Side-chain replacements in a nanobody against a Paenibacillus Hpt domain

The binder covers a patch of helix and loop on an Hpt domain-containing protein from an unclassified Paenibacillus. The surface combines aliphatic side chains and a tyrosine with several aspartates and exposed loop backbone. All structures and effects described here are computed predictions of the complex and its interface, not measurements.

Target sequence: MWGNKTELYHRILRLFVQNHAETAVKIREALQADDIKKAILLVHTLKGIASNIGAIDISSSAYVLQVAMDETILDSQSNYEQLESKLTEVNRKLEGVLAAIDNYMR

Starting nanobody (VHH) sequence: QVQLQESGGGLVQAGGSLRLSCAASAADFSAYRVGWYRQAPGKERAAAAAASSNGYTRAADSVKGRFTISRDNAKNTVYLQMNSLKPEDTAVYYCAAGLGFRYPFTYWGQGTQVTVSS

Structure prediction before any mutation:
């Protein structure tokens, strides 16, 4: 029963892929419904898990989006373009990491 | 269409409390983001507090810890509980509503005056 560290790491990466492949879609749907609690929960979860697997660029971008969602709730004018731009950046980085994990796990 | 009517304004001494109410006429009030804004004489309208459709709330830094927004979807009503009032809180207070993210605050009430005397 030796060498179980690699298997644990691979399991963590598989769970990340399984659970976060559609995270940007879920966040957008929550924002469109004005379900800010759900949107923040999704972003916060992504931030934490991305940090745990070393995807620091995702974690940093998720934090920026989280702060923007919280701050803009007081705005009387639309901040749709700002929030959509930040969500698109998170999704681009997420897609890049998901592809890298898939290649690594061949 | 949404119509909003504020009530509960008035004269209060510094350190006192006041509760504003906003009655909304809306078919699906629970779907709306709601907020309270205020405008002092000669100043721009500024946010006091807002609540998302599912009750995520935030207060402006200037009133944080003193003002609390709440909503009662069964009564189509939004409240602003104002505690520890200061003369600088003197303003016309407006209720606002919108469909959130894309259309944050499209509908506005007529306002209710709050005057805080020292």
């Amino acid at each position: 029963m030796w060498g179980n560290k690699t298997e644990l790491y691979h399991r963590i990466l598989r769970l990340f892929v399984q659970n976060h492949a559609e995270t940007a879609v879920k966040i957008r749907e929550a924002l469109q419904a004005d379900d800010i609690k759900k949107a923040i929960l999704l972003v916060h979860t992504l931030k934490g898990i991305a940090s745990n697997i070393g995807a620091i660029d995702i974690s940093s971008s998720a934090y920026v989006l989280q702060v923007a969602m919280d701050e803009t709730i007081l705005d009387s004018q639309s901040n749709y373009e700002q929030l959509e731009s930040k969500l698109t950046e998170v999704n681009r980085k997420l897609e890049g990491v998901l592809a890298a994990i898939d290649n690594y796990m061949r | 269409q949404v119509q909003l009517q504020e009530s509960g304004g008035g004269l209060v001494q510094a350190g006192g409390s006041l509760r504003l109410s906003c009655a909304a006429s809306a078919a699906d009030f629970s779907a709306y983001r709601v907020g309270w804004y205020r405008q002092a004489p000669g100043k721009e309208r500024a946010a006091a507090a807002a609540a998302s459709s599912n009750g995520y709330t935030r207060a402006a830094d200037s009133v944080k810890g003193r003002f609390t927004i709440s909503r009662d979807n069964a009564k189509n009503t939004v409240y602003l509980q104002m505690n520890s009032l200061k003369p600088e809180d003197t303003a016309v207070y407006y209720c606002a509503a919108g469909l959130g993210f894309r259309y944050p605050f499209t509908y506005w009430g007529q306002g209710t005056q709050v005057t805080v005397s020292s």

Numbering is sequential along each chain and follows no antibody scheme. In the starting complex, CDR1 reaches target D34 and I73, and CDR2 lies across target I36, I40, D70, I73 and L74. CDR3 runs along the target's D75 to S78 loop toward Y80, and framework residues meet target L74 and S76. Every replacement is made in the binder, on the best design so far.

1. R33V replaces a CDR1 arginine that forms a salt bridge with target D34 and lies against target I73, hydrogen bonding to its backbone. Judged against the starting design, the mutant has diminished predicted binding and is set aside. Valine makes no steady target contact. Binder S52 and S53 also lose contacts, although binder F101 and R102 gain some. A short nonpolar side chain probably lacks both the reach and the hydrogen-bond donors this position uses.

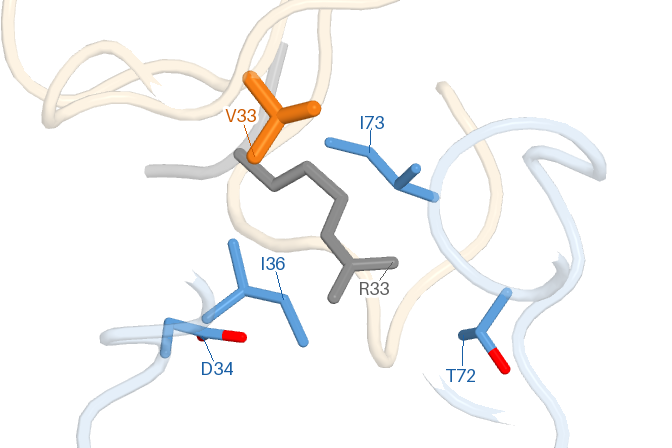
R33V near target D34, I36, T72 and I73, with the old side chain in gray, the new one in orange and target residues in blue. Here and below, any dashes link polar atoms that lie close in one sampled model; the discussion ignores those that don't recur across predictions.

2. F105L changes a CDR3 phenylalanine that rests against target D75 and S76. The computed verdict is a gain, and the mutant becomes the best design so far. Leucine stays against S76, and the two residues now share a backbone hydrogen bond. Binder R33 gives up its D34 salt bridge and moves its hydrogen bond from the backbone of target I73 to that of D75, while binder F101 gains target I36 and T72. The smaller side chain may let CDR3 settle closer to the target loop.

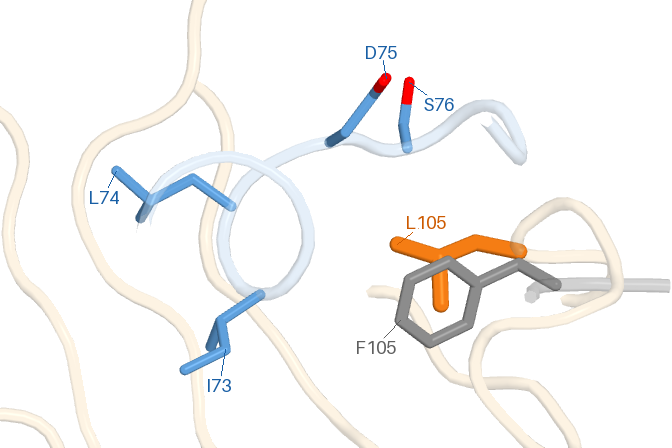
F105L beside target I73, L74, D75 and S76.

3. A59R puts a long, charged side chain in place of a CDR2 alanine that only grazes target L74. The mutant shows no change in predicted affinity and is not kept. Arginine has the same marginal contact, which suggests that this side chain lies largely outside the interface.

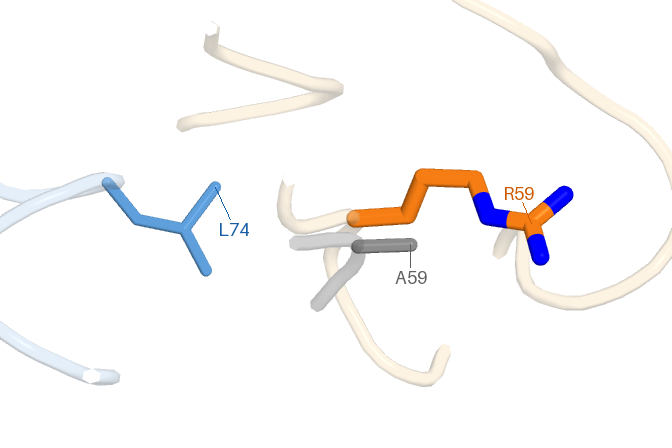
A59R near target L74.

4. F101E replaces a CDR3 phenylalanine that contacts target I36 and T72 and hydrogen bonds through its backbone to target D34 and S78. Compared with the best design so far, it is predicted to preserve affinity, and it is not carried forward. Glutamate loses T72 but retains I36 and the backbone hydrogen bonds. Those bonds need no particular side chain, which may explain why so different a residue is tolerated.

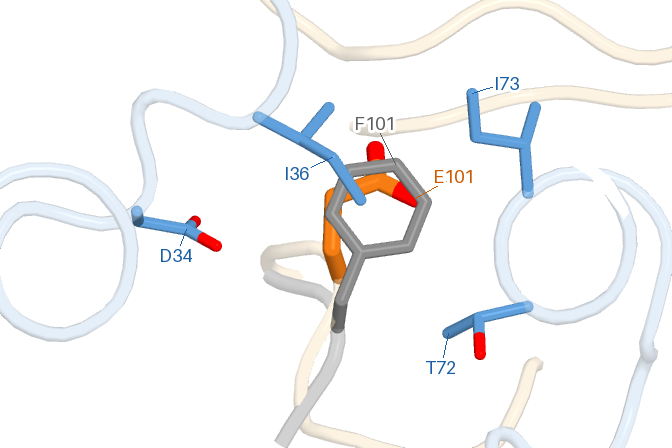
F101E among target D34, I36, T72 and I73.

5. P104H alters a CDR3 proline that sits against target Q77. Modelled binding deteriorates relative to the best design so far, and proline stays. Histidine only brushes target S76, Q77 and S78. Elsewhere, binder R58 loses its close fit against target D70, and binder R33 gains a hydrogen bond to the backbone of target T72. The bulkier ring may fit poorly against this loop.

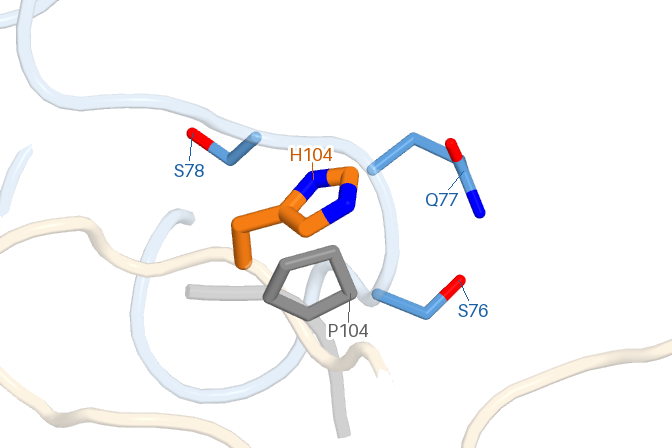
P104H alongside target S76, Q77 and S78.

6. Y56R exchanges a CDR2 tyrosine that lies against target K37, I40 and I73 and hydrogen bonds to target D70. This mutant is expected to bind far less tightly than the best design so far and is dropped. Arginine retains I40 and I73 and forms a salt bridge with D70, but loses K37. The charge pair evidently does not make up for the ring, which probably covers the isoleucines better and avoids placing a positive charge near the lysine.

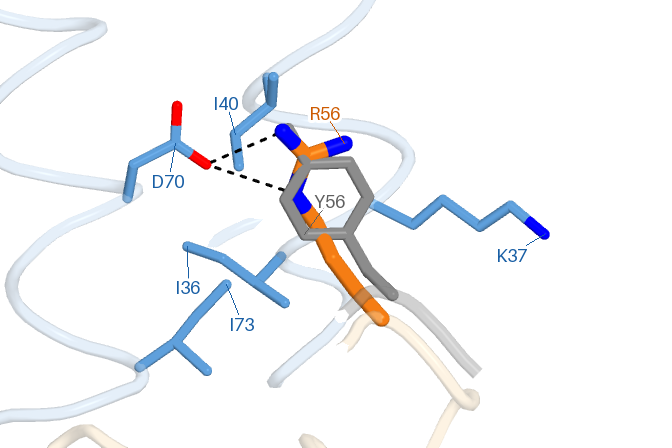
Y56R with target I36, K37, I40, D70 and I73.

7. A51P introduces proline at a CDR2 alanine that has only slight contact with target I73. Judged against the best design so far, it greatly diminishes predicted binding and is discarded. The mutant cannot be placed reliably on the target, so no new contacts can be described. Proline restricts the backbone and removes its amide hydrogen, which could distort the strand carrying the neighboring contact residues, binder A50 and S52.

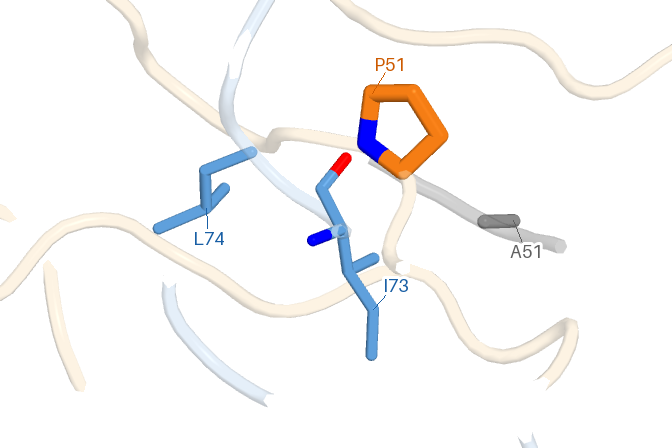
A51P laid onto the pose of the earlier design, near target I73 and L74.

8. A59I places a branched, nonpolar side chain at the CDR2 alanine on the fringe of target L74. The computed verdict is neutral, and alanine is retained. Isoleucine, like arginine, scarcely reaches L74, so neither charge nor hydrophobic bulk appears useful here.

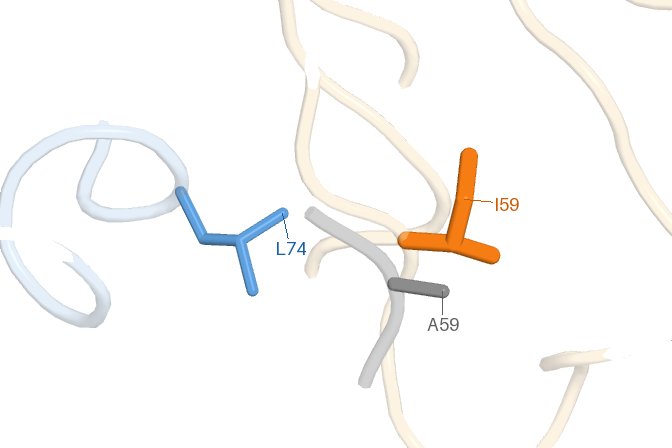
A59I near target L74.

9. F101I changes the CDR3 phenylalanine that meets target I36 and T72, with its backbone bonded to target D34 and S78. The mutant shows a gain in predicted affinity and becomes the best design so far, now carrying F105L/F101I. Isoleucine keeps these contacts and adds target Y80. Nearby, binder R33 regains its hydrogen bond to the I73 backbone, and binder S52 and S53 pick up contacts with I36 and D34, although binder R58 and R102 lose some. A compact, branched hydrophobic group seems to fit this recess better than either a phenyl ring or glutamate.

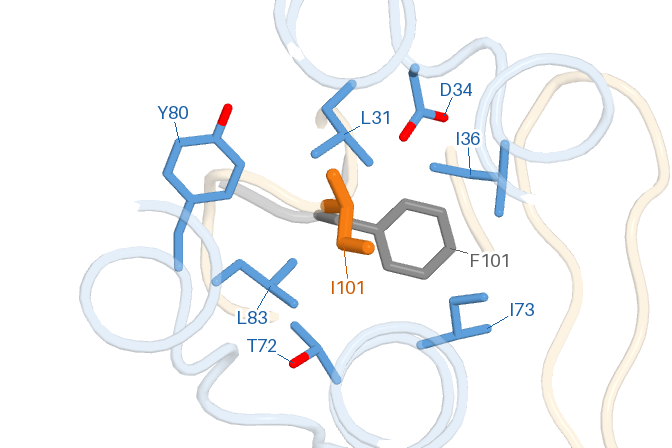
F101I surrounded by target L31, D34, I36, T72, I73, Y80 and L83.

10. Y103H replaces a CDR3 tyrosine that is only just in contact with target S78. It is predicted to preserve the affinity of the best design so far and is not adopted. Histidine is equally peripheral. Binder S53 loses its backbone hydrogen bond to target D34, at no evident cost.

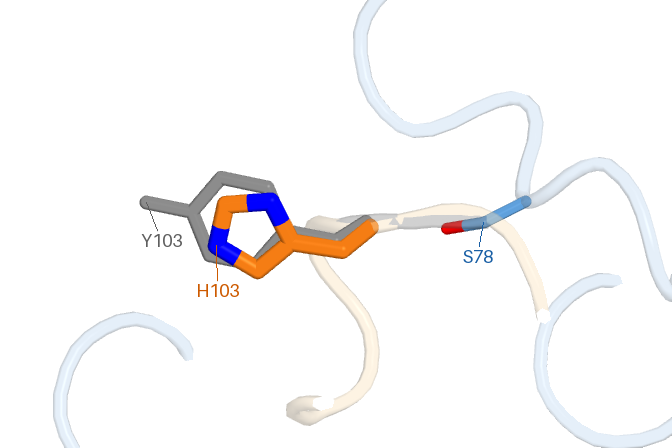
Y103H near target S78.

11. R58V removes a CDR2 arginine that lies against target D70 and L74 and forms a salt bridge with D70. Modelled binding improves, and the best design so far becomes F105L/F101I/R58V. Valine keeps contact with D70 and L74 and adds target I73. The salt bridge is gone, as are the backbone bond from binder S53 to target D34 and the contact of binder R102 with target Q32. Nonpolar contact with the I73 and L74 patch is probably worth more here than a charge pair that must compete with water.

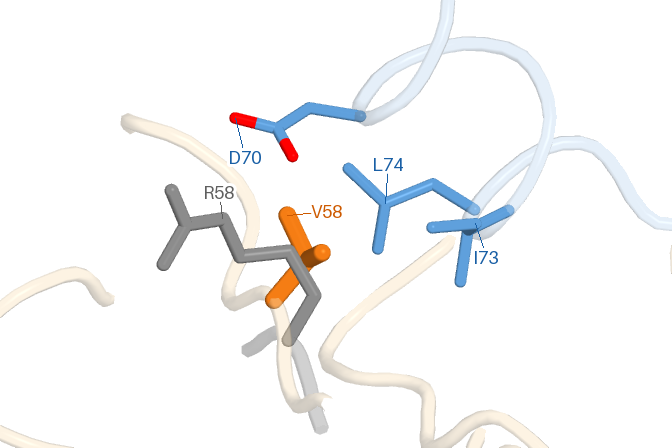
R58V beside target D70, I73 and L74.

12. Y103Q substitutes a flexible amide for the CDR3 tyrosine at the edge of target S78. The mutant is expected to bind about as tightly as the best design so far and is not kept. Glutamine also makes little contact, suggesting that the interface does not depend on a ring here.

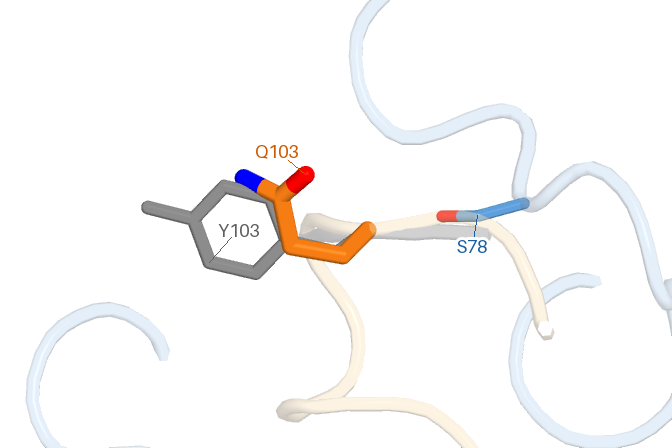
Y103Q near target S78.

13. Y103H is tested again, now with V58 present, at the same tyrosine that skims target S78. Judged against the best design so far, it makes no difference to predicted binding, and tyrosine stays. Histidine remains marginal, and a restored contact between binder R102 and target Q32 brings no apparent benefit.

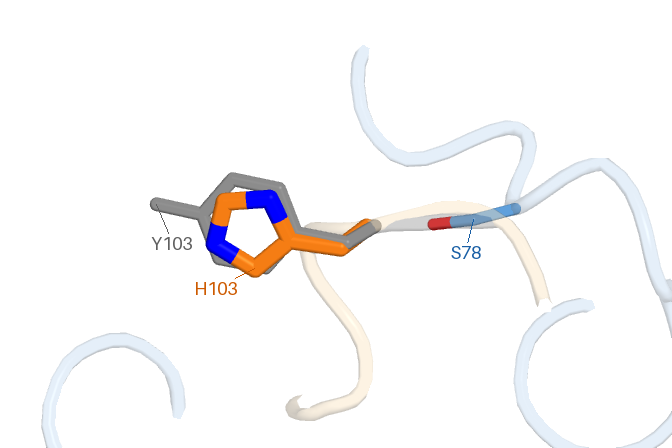
Y103H in the V58 background, near target S78.

14. G55A adds a methyl group to a CDR2 glycine that is barely within reach of target K37. The computed verdict is neutral, and glycine is retained. Alanine comes no nearer to a firm contact, and the loop appears to tolerate the reduced flexibility.

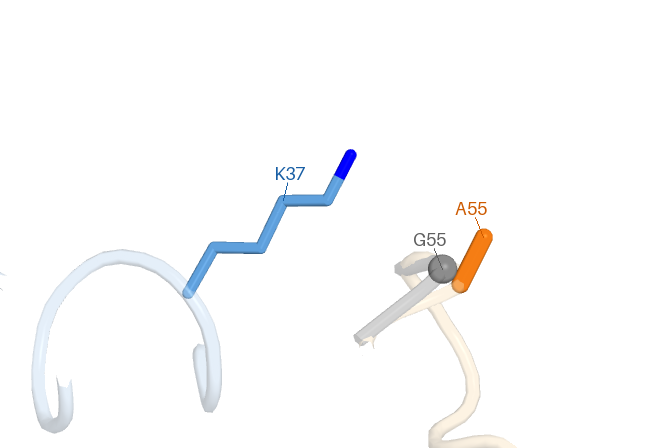
G55A near target K37.

15. P104D puts an acidic residue in place of the CDR3 proline that contacts target Q77. The mutant shows no change in predicted affinity and is not carried forward. Aspartate keeps Q77 and adds a hydrogen bond to the backbone of target S78, while binder R33 gains contact with target I73. The cost of desolvating the charge may offset these additions. Taken with histidine, the result suggests that a compact side chain matters more here than proline itself.

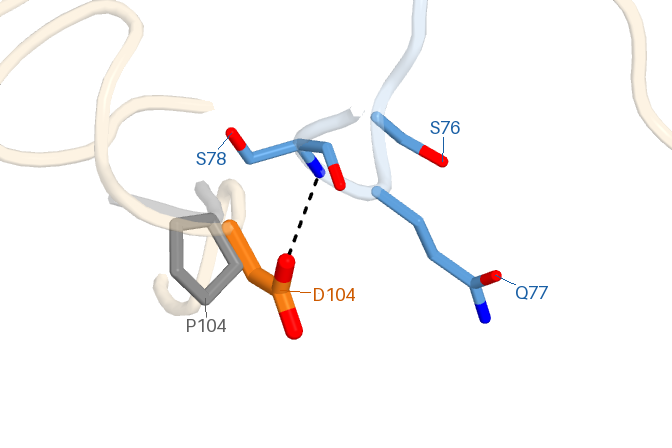
P104D alongside target S76, Q77 and S78.

16. R33H replaces the CDR1 arginine, which now hydrogen bonds to the backbone of target I73 and D75. Compared with the best design so far, it is predicted to reduce affinity, and arginine stays. Histidine lies against I73 and keeps that hydrogen bond but loses D75. Other binder contacts also lapse: Y37 against target S76, Y56 against target D70, and the backbone bond from I101 to target S78. Like valine, histidine is probably too short to span the backbone groups that arginine reaches.

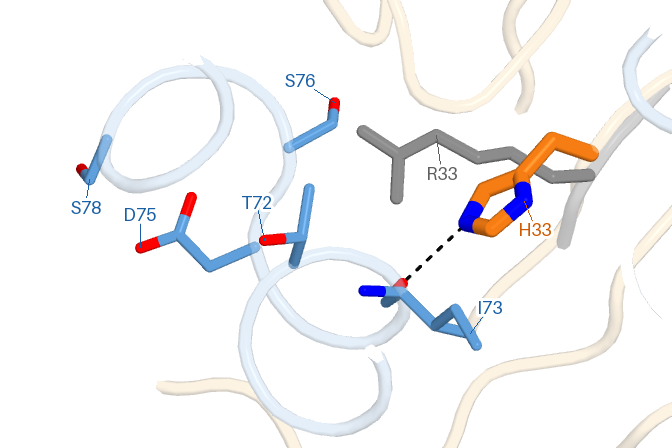
R33H with target T72, I73, D75, S76 and S78.

The best design overall is R58V/F101I/F105L. Its predicted binding is far better than that of the starting nanobody, and its interface is modelled with confidence.

Final sequence: QVQLQESGGGLVQAGGSLRLSCAASAADFSAYRVGWYRQAPGKERAAAAAASSNGYTVAADSVKGRFTISRDNAKNTVYLQMNSLKPEDTAVYYCAAGLGIRYPLTYWGQGTQVTVSS

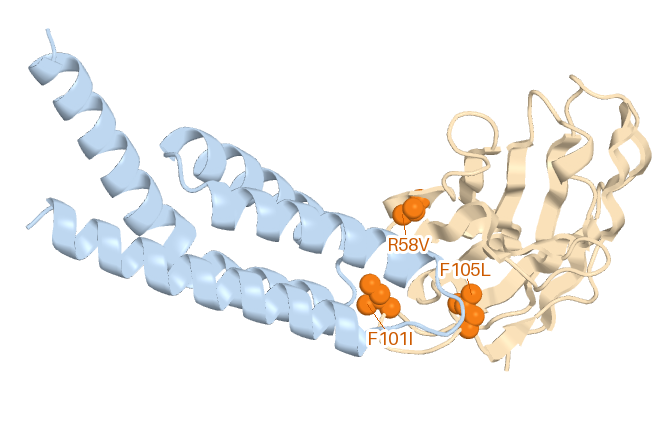
The whole final complex, with the target in pale blue, the binder in pale orange and the side chains that differ from the start as orange spheres.

The predictions favor a binder that covers the target's nonpolar patches with compact aliphatic side chains and hydrogen bonds to its exposed backbone. At binder position 58 they favor valine over target I73 and L74. At 101 they favor isoleucine among target I36, T72, I73 and Y80, and at 105 leucine, with a backbone bond to target S76. Position 33 does best with a long donor, arginine, reaching the backbone of target I73 and D75. Position 56 does best with tyrosine, which covers target I36, I40 and I73 while hydrogen bonding to D70. Position 104 accepts compact proline or aspartate beside target Q77, and positions 55, 59 and 103 are indifferent to the replacements tried.

The predictions disfavor shorter side chains at binder position 33, arginine at 56, histidine at 104 and proline at 51. They also give little reason to pursue salt bridges to this target's aspartates: those to D34 and D70 both disappear in mutants with better predicted binding, and a new one to D70 does not compensate for losing the tyrosine.